# Mutating a minibinder against a bacterial YjbQ family protein

The target is a YjbQ family protein from bacteria.

Target sequence: MKTKTKKIEFKAEKKIEKIEFTTEKQVDFLDVTDRIEEFIESTGIKDGLVNVFSPHTTSSIIINHNEEMLKQDLMRVLYKLIPVDERYAHDMFELTNKTKSDGRSNGHSHCKVMLLGSSESIPLEDGAMLLGEKQSIFFVELDGARKRSFYVQVLGG

Starting binder sequence: SILGGRSPEETVDLLFAGELEADQDSIQEVFQAIKEEFTSEADYNKMQELLVAAKDYALLNQIPYN

Predicted complex (target, then binder):
């Protein structure tokens, strides 16, 4: 396949932070909204775009309502769509090709990331993300407990 | 029944300890018992934990399952 590129350059102010933590459950919805807002405030950037990105193949970033019964529904629906007790070819690789990992099957976790995605983008205006009243940003652990991180990037001027 | 009046968690522990041995039919009983107990309590984290363990036992022992 041959491709052609055209480089179009522009300058924009950007700040990025890697936020590190340890999850405690195999599956969990961790509200990271306040932590992201702390970083945004520290940047001094008032208008632009906020990107939140999980650099893991078994965790996701989503936006939803932070309500405990809904989290139970989300866990139930994820199980129904992608059951843990289903066959995933990846599982034998994880069980037999041990390195410094936990060595348990996680094929379901990888498949769930395919549905949920690894990032969210949120408009930033007048120093605030344009989240609706019931929108929270979640880091979704799908194969914990693990040491995890996510990136927050603010792009603007 | 492979459960023998034990909890699903206790049954999984005994399987890994080698004190119980499962086959295709009995491993399905374990999966079903885990799902029944923890879905009724809405404890999907515990359900996943035990299902992963039981599935790993089956895979490592070459036990077929659905």
């Amino acid at each position: 396949m041959k491709t052609k590129t055209k480089k179009i350059e522009f300058k924009a102010e950007k700040k990025i932070e890697k936020i590190e933590f340890t999850t405690e459950k195999q599956v969990d919805f961790l509200d990271v909204t306040d932590r992201i807002e702390e970083f945004i405030e520290s940047t001094g950037i008032k208008d632009g775009l906020v990107n939140v990105f999980s650099p893991h193949t078994t965790s996701s970033i989503i936006i939803n309502h932070n309500e405990e019964m809904l989290k139970q529904d989300l866990m139930r629906v994820l199980y129904k769509l992608i059951p843990v007790d289903e066959r995933y070819a990846h599982d034998m690789f994880e069980l037999t090709n041990k390195t410094k990992s936990d060595g348990r099957s996680n094929g379901h976790s990888h498949c769930k990331v395919m549905l949920l995605g690894s990032s969210e983008s949120i408009p930033l205006e007048d120093g605030a993300m344009l989240l609706g009243e019931k929108q929270s940003i979640f880091f979704v652990e799908l194969d914990g407990a693990r040491k995890r991180s996510f990136y927050v990037q603010v792009l603007g001027g | 029944s492979i459960l023998g009046g034990r909890s699903p968690e206790e049954t999984v522990d005994l399987l890994f300890a080698g004190e119980l041995e499962a086959d295709q039919d009995s491993i399905q009983e374990v999966f079903q018992a885990i799902k029944e107990e923890f879905t009724s309590e809405a404890d999907y984290n515990k359900m996943q934990e035990l299902l992963v363990a039981a599935k790993d036992y089956a895979l490592l022992n070459q036990i077929p399952y659905n």

All structures and binding effects described here are computed predictions, not measurements.

## Step 1: Positions 48 and 60

Two mutations enter the binder's third helix: Q to F at position 48 and L to K at position 60. Q48 rests against target V27, V84 and H108, and L60 against target L95. With this variant, binding is expected to decrease relative to the starting design, which remains the running best.

F48 keeps V27 and V84 and trades H108 for target Q26, M75 and Y79, while K60 only grazes L95. Binder N45 loses its hydrogen bond to the Q26 backbone. Either the bulky ring or the lost leucine packing could be responsible.

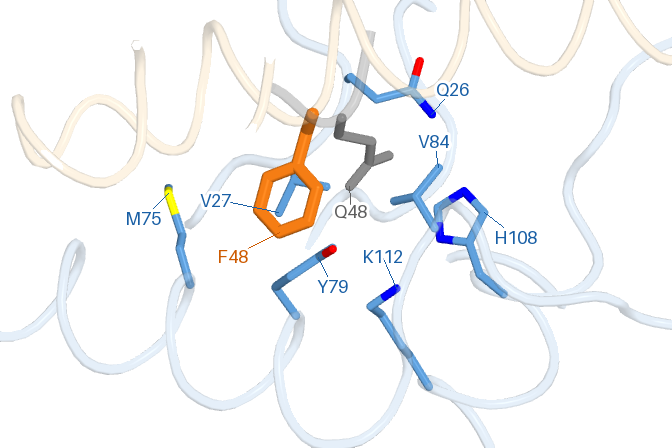
Q to F at position 48 among target Q26, V27, M75, Y79, V84 and H108, with the old side chain gray, the new one orange and target residues blue. The close-ups each come from a single predicted structure, whose polar contacts are dashed; the discussion ignores those that don't recur across predictions.

## Step 2: Position 51

The mutation is L to W at position 51, where the third-helix leucine lies against target Y79, V84 and D85. Predicted binding worsens sharply.

No reliable bound arrangement emerges. The indole is probably too large for the space that leucine fills.

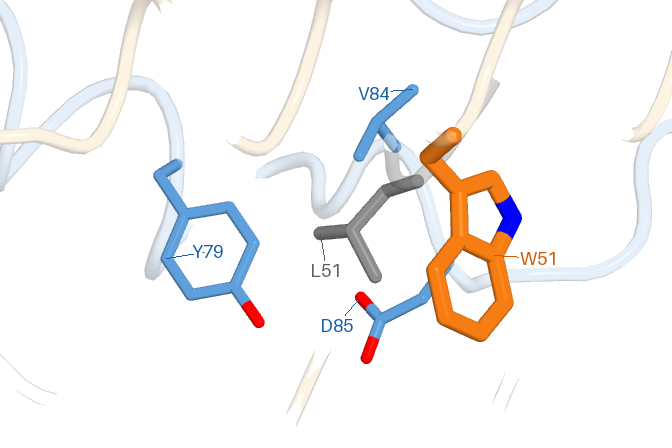
L to W at position 51, beside target Y79, V84 and D85.

## Step 3: Position 31

In the second helix, F to E at position 31 replaces a ring that touches target D85. Introducing it decreases the binder's predicted affinity.

E31 places a negative charge near D85, and binder Q48 shifts from target V27 and H108 toward Y79 and K112. In this setting, exchanging a packing contact for charge repulsion is a plausible cost.

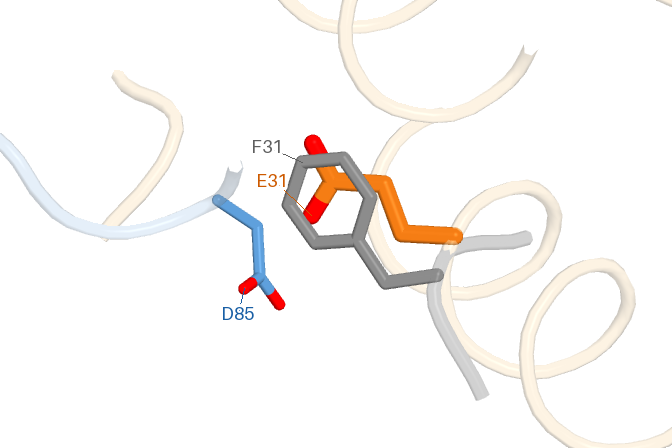
F to E at position 31, beside target D85.

## Step 4: Positions 52 and 59

This step pairs V to F at position 52 with L to I at position 59, both in the third helix. V52 touches target V84 and R104, and L59 touches target M92 and L95. Binding is expected to fall far below that of the running best.

The complex cannot be modelled with confidence. Phenylalanine may overfill a valine-sized site, or isoleucine's branching may fit poorly.

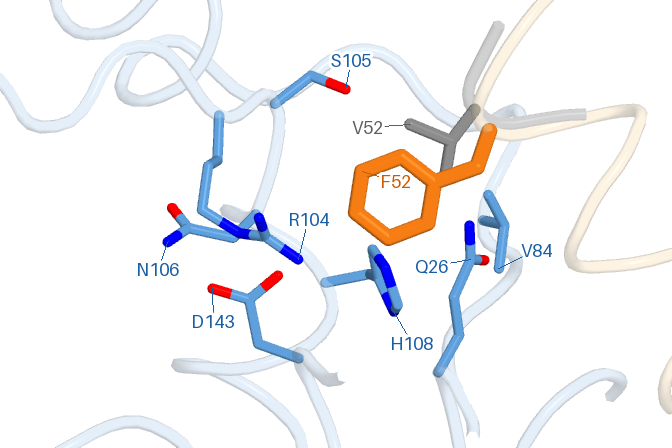
V to F at position 52, near target Q26, V84, R104 and H108.

## Step 5: Position 40

The mutation S to K at position 40 alters a second-helix residue with no persistent target contact. Predicted binding holds about level, and the running best is retained.

K40 also stays clear of the target, which probably explains why the added charge matters little.

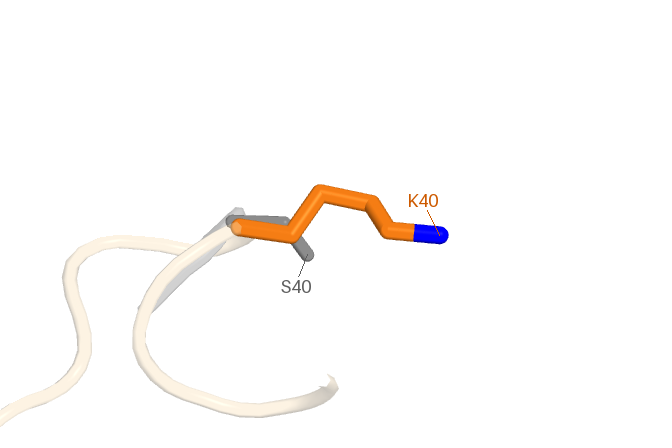
S to K at position 40, with no target residue close enough to draw.

## Step 6: Positions 55 and 64

Here K to L at position 55 accompanies P to Y at position 64. K55, in the third helix, forms a salt bridge with target D91, hydrogen-bonds to the V84 backbone and touches D85. P64, in the terminal loop, brushes target R87. Introducing the pair greatly decreases predicted affinity.

The binder finds no dependable placement. Leucine can make neither of lysine's polar bonds, a likely cause, although removing the proline may also matter.

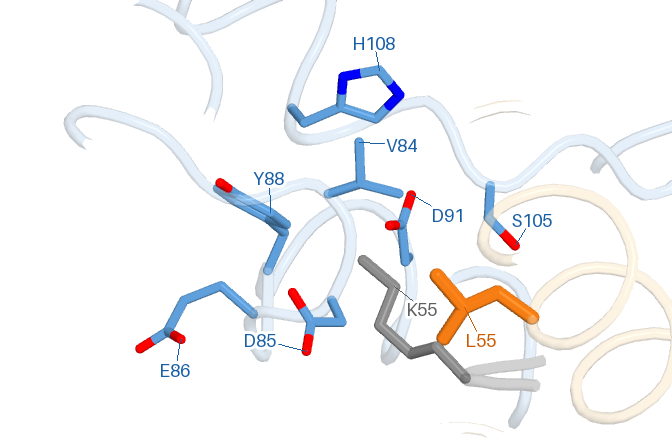
K to L at position 55, near target V84, D85 and D91.

## Step 7: Position 43

The mutation D to E at position 43 lengthens a loop residue that has no lasting target contact. Binding is expected to decrease relative to the running best.

E43 makes no lasting contact either. Binder Y44 gains target Y79, while K35 loses it and Q48 leaves target V27. These indirect shifts do not clearly explain the result.

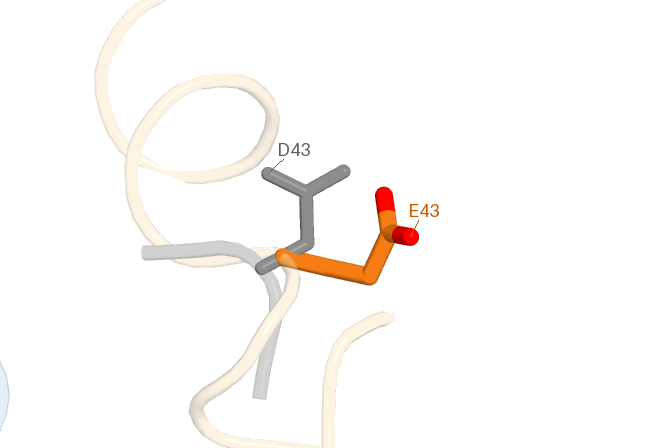
D to E at position 43, with no target residue close enough to draw.

## Step 8: Positions 42 and 51

This step combines A to M at position 42 with L to F at position 51. The loop residue A42 grazes target Q72, and L51 lies against target Y79, V84 and D85. Predicted binding worsens.

Both new residues keep the same partners, but binder F31, K35 and Q48 lose their packing against target D85, Y79 and V27, respectively. The larger ring may displace its neighbours, though the methionine cannot be excluded.

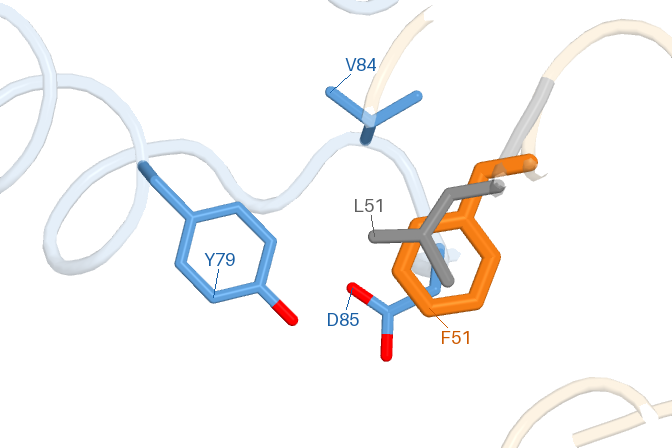
L to F at position 51, beside target Y79, V84 and D85.

## Step 9: Positions 47 and 48

The third helix receives M to L at position 47 and Q to E at position 48. M47 touches target Y79, and Q48 touches target V27, V84 and H108. Introducing both increases predicted affinity, and this variant becomes the running best.

L47 preserves the Y79 contact. E48 keeps V27 and V84 and forms a salt bridge with target K112. Binder Y44 gains Y79, while F31 leaves target D85. The new charge pair is an attractive explanation, but neither mutation is tested alone.

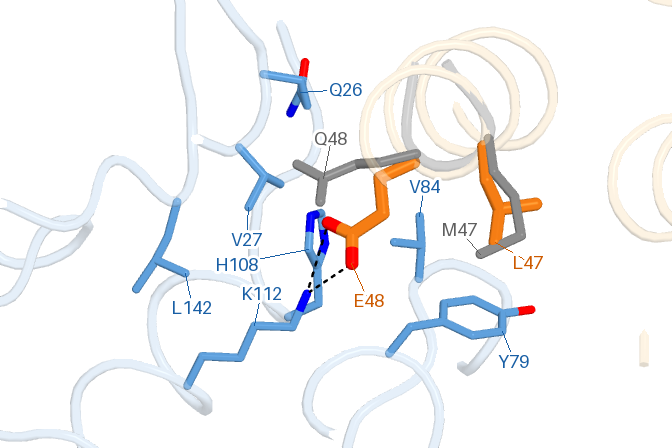
Q to E at position 48 and M to L at position 47, near target V27, Y79, V84 and K112.

## Step 10: Position 39

The mutation T to P at position 39 falls on a second-helix residue without a stable target contact. Binding is expected to decrease relative to the running best.

P39 also stays off the target, so contacts offer no explanation. Proline lacks a backbone amide hydrogen and may distort the helix.

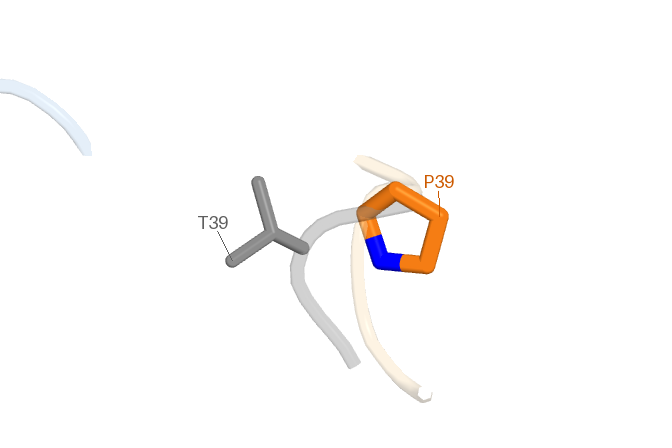
T to P at position 39, with no target residue close enough to draw.

## Step 11: Positions 47 and 56

This step joins L to V at position 47 with D to A at position 56. L47 rests on target Y79. D56, farther along the third helix, touches target L95 and hydrogen-bonds to both the side chain and backbone of S105. Predicted binding worsens markedly.

V47 no longer holds Y79, and A56 scarcely reaches S105. Binder L59 also slips from target M92 toward D91. The shorter side chains give up packing and hydrogen bonds together, and either loss could be costly.

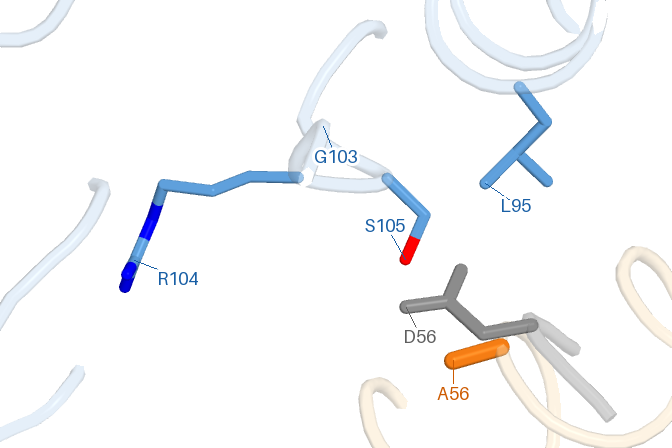
D to A at position 56, near target L95, R104 and S105.

## Step 12: Positions 47 and 51

The mutations are L to W at position 47 and L to H at position 51. Both leucines touch target Y79, and L51 also meets V84 and D85. Introducing them greatly decreases predicted affinity.

H51 keeps those partners and adds a hydrogen bond to Y79, but W47 finds no regular contact. Binder Y44 loses Y79, and E48 loses target V27. An extra hydrogen bond apparently cannot offset the rearranged packing.

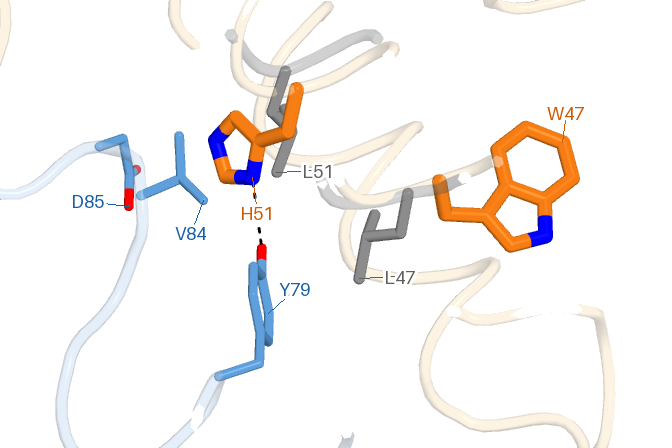
L to H at position 51 and L to W at position 47, beside target Y79, V84 and D85.

## Step 13: Position 31

The mutation F to E at position 31 is now made on the design from step 9, where F31 has no persistent target contact. Binding is expected to increase, making this variant the running best.

E31 only grazes target D85. Binder E48 gains target Y79, and K55 adds a hydrogen bond to the target's E86 backbone and packs against S105, although D56 loses target L95. The contrast with step 3 suggests that context decides: the ring has no contact left to lose, and the acid largely avoids D85.

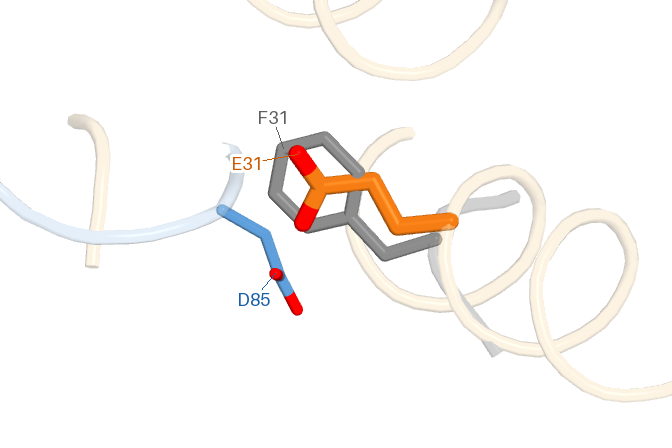
F to E at position 31, near target D85.

## Step 14: Position 49

The mutation E to Y at position 49 replaces a third-helix residue lying against target Q26. Predicted binding worsens sharply.

Y49 leaves Q26 and brushes target R76, while binder E48 loses target Y79 and K55 loses target S105. The ring seems to fit poorly beside Q26, shifting the binder's placement.

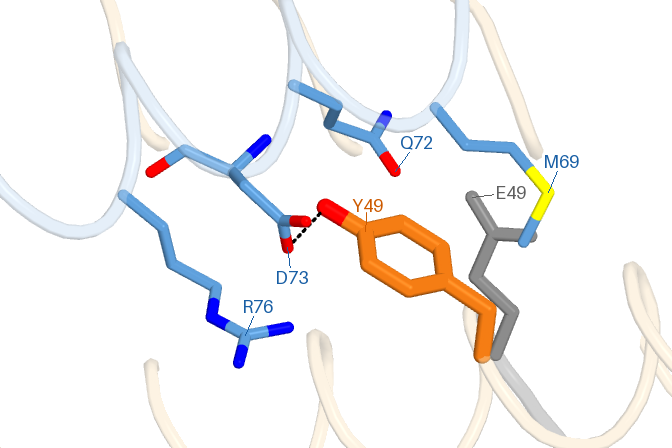
E to Y at position 49, with the old binder laid onto the new pose near target M69, Q72, D73 and R76.

## Step 15: Positions 44 and 51

This step couples Y to F at position 44 with L to D at position 51. Y44, early in the third helix, lies against target M75, R76 and Y79, and L51 against target Y79, V84 and D85. Introducing the pair greatly decreases predicted affinity.

No convincing complex results. Aspartate would put a charge against nonpolar surface and near acidic D85, which seems more disruptive than losing a hydroxyl, but the effects are not separated.

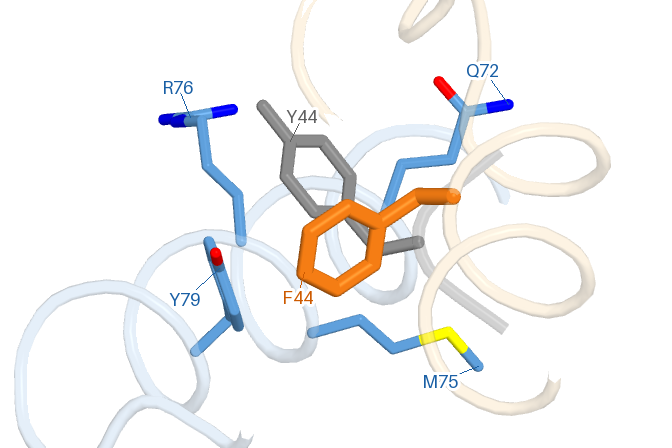
Y to F at position 44, with the variant laid onto the earlier pose beside target Q72, M75, R76 and Y79.

## Step 16: Positions 55 and 65

Here K to L at position 55 comes with Y to H at position 65. K55 pairs with target D91, hydrogen-bonds to the V84 and E86 backbones and touches S105. Y65, in the terminal loop, hydrogen-bonds through its backbone to target R87. Binding is expected to drop far below that of the running best.

As in step 6, the binder's placement is uncertain. The shared loss of lysine points to its polar bonds, although both variants carry another mutation.

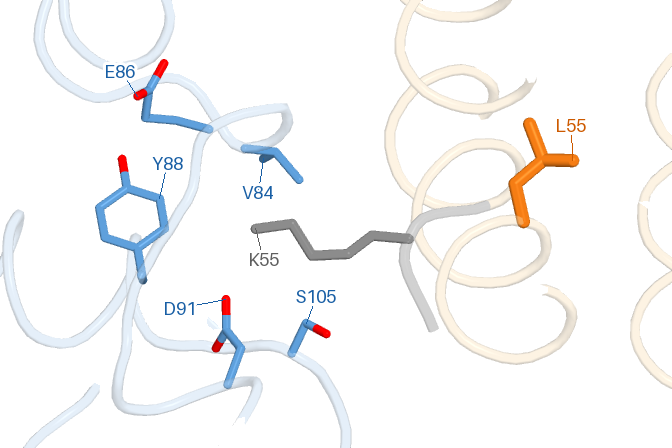
K to L at position 55, with the variant laid onto the earlier pose near target V84, E86, D91 and S105.

## Step 17: Positions 49 and 66

The mutations are E to Y at position 49 and N to Q at position 66. E49 touches target Q26, while the terminal N66 skims target E86 and R87. Predicted binding worsens severely.

The model yields no trustworthy arrangement. Given step 14, the tyrosine is probably enough to account for the decline.

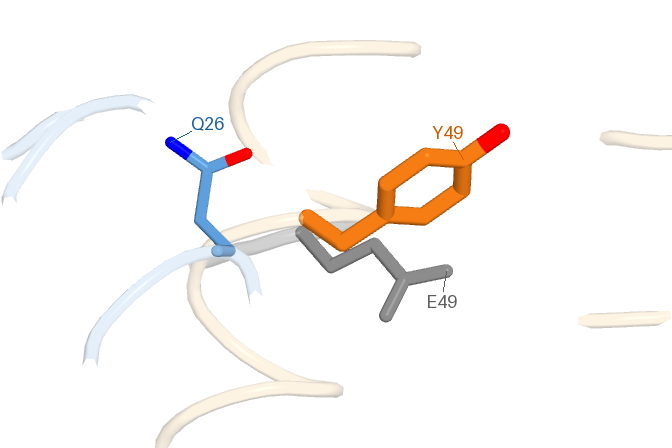
E to Y at position 49, with the variant laid onto the earlier pose beside target Q26.

## Step 18: Positions 51 and 59

This step pairs L to F at position 51 with L to R at position 59. L51 contacts target Y79, V84 and D85, and L59 contacts target M92 and L95. Introducing both greatly decreases predicted affinity.

F51 loses Y79. R59 keeps L95 and hydrogen-bonds to the target's G103 backbone, but leaves M92. Binder N45 also loses its hydrogen bond to the target's Q26 backbone. Both sites appear to suit leucine's compact, nonpolar shape.

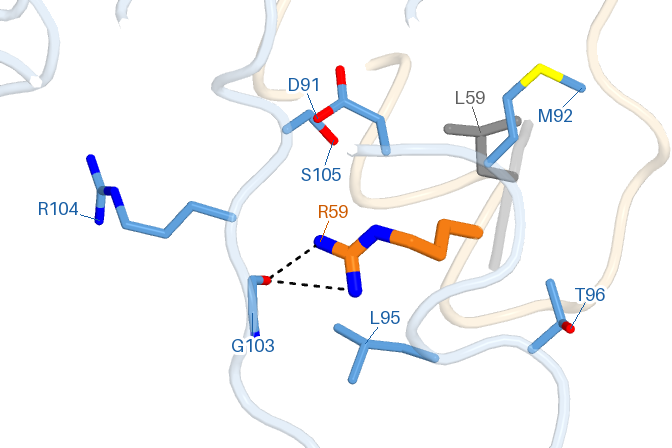
L to R at position 59, near target M92, L95 and G103.

## Step 19: Positions 12 and 41

The mutations are V to I at position 12, in the first helix, and E to I at position 41, in the second. Neither original residue has a lasting target contact. Binding is expected to increase, and this variant becomes the running best.

Neither isoleucine engages the target, so contacts do not explain the gain. An effect on the binder's own fold is possible.

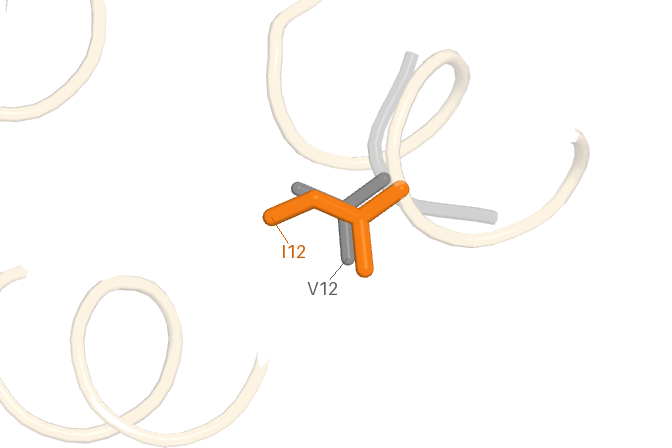
V to I at position 12, with no target residue close enough to draw.

## The resulting design

The best design overall carries the mutations from steps 9, 13 and 19, giving I12, E31, I41, L47 and E48. It is predicted to bind far better than the starting design, with a confidently modelled interface.

Final sequence: SILGGRSPEETIDLLFAGELEADQDSIQEVEQAIKEEFTSIADYNKLEELLVAAKDYALLNQIPYN

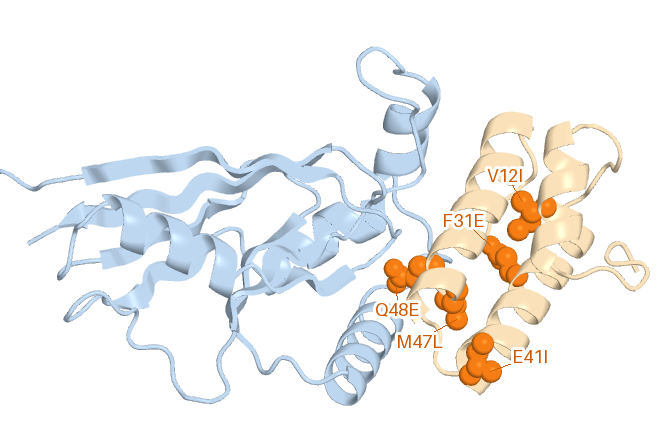
The whole final complex, with the target pale blue, the binder pale orange and side chains that differ from the start as orange spheres.

## What this target wants from a binder

The predictions favor an interface carried by the binder's third helix, with moderately sized nonpolar side chains: L47 on target Y79, L51 on Y79 and V84, V52 on V84, L59 on M92 and L95, and L60 on L95. The aromatic Y44 covers target M75, R76 and Y79.

Around this packing, they favor matched polar groups: an acid at position 48 for target K112, lysine at 55 for D91 and the V84 and E86 backbones, and aspartate at 56 for S105. The best design also keeps N45 bonded to the target's Q26 and V27 backbones, E49 against Q26, and K35 paired with D85. Glutamate at position 31 is favored only in the design that already has L47 and E48.

The clearest things to avoid are tryptophan at position 51, tyrosine at 49, proline at 39 and glutamate at 43. With less certainty, because the mutations come in pairs, the predictions also disfavor rings at 47, 48 and 52, other replacements for L51 or L59, and removal of the polar groups at 55 and 56.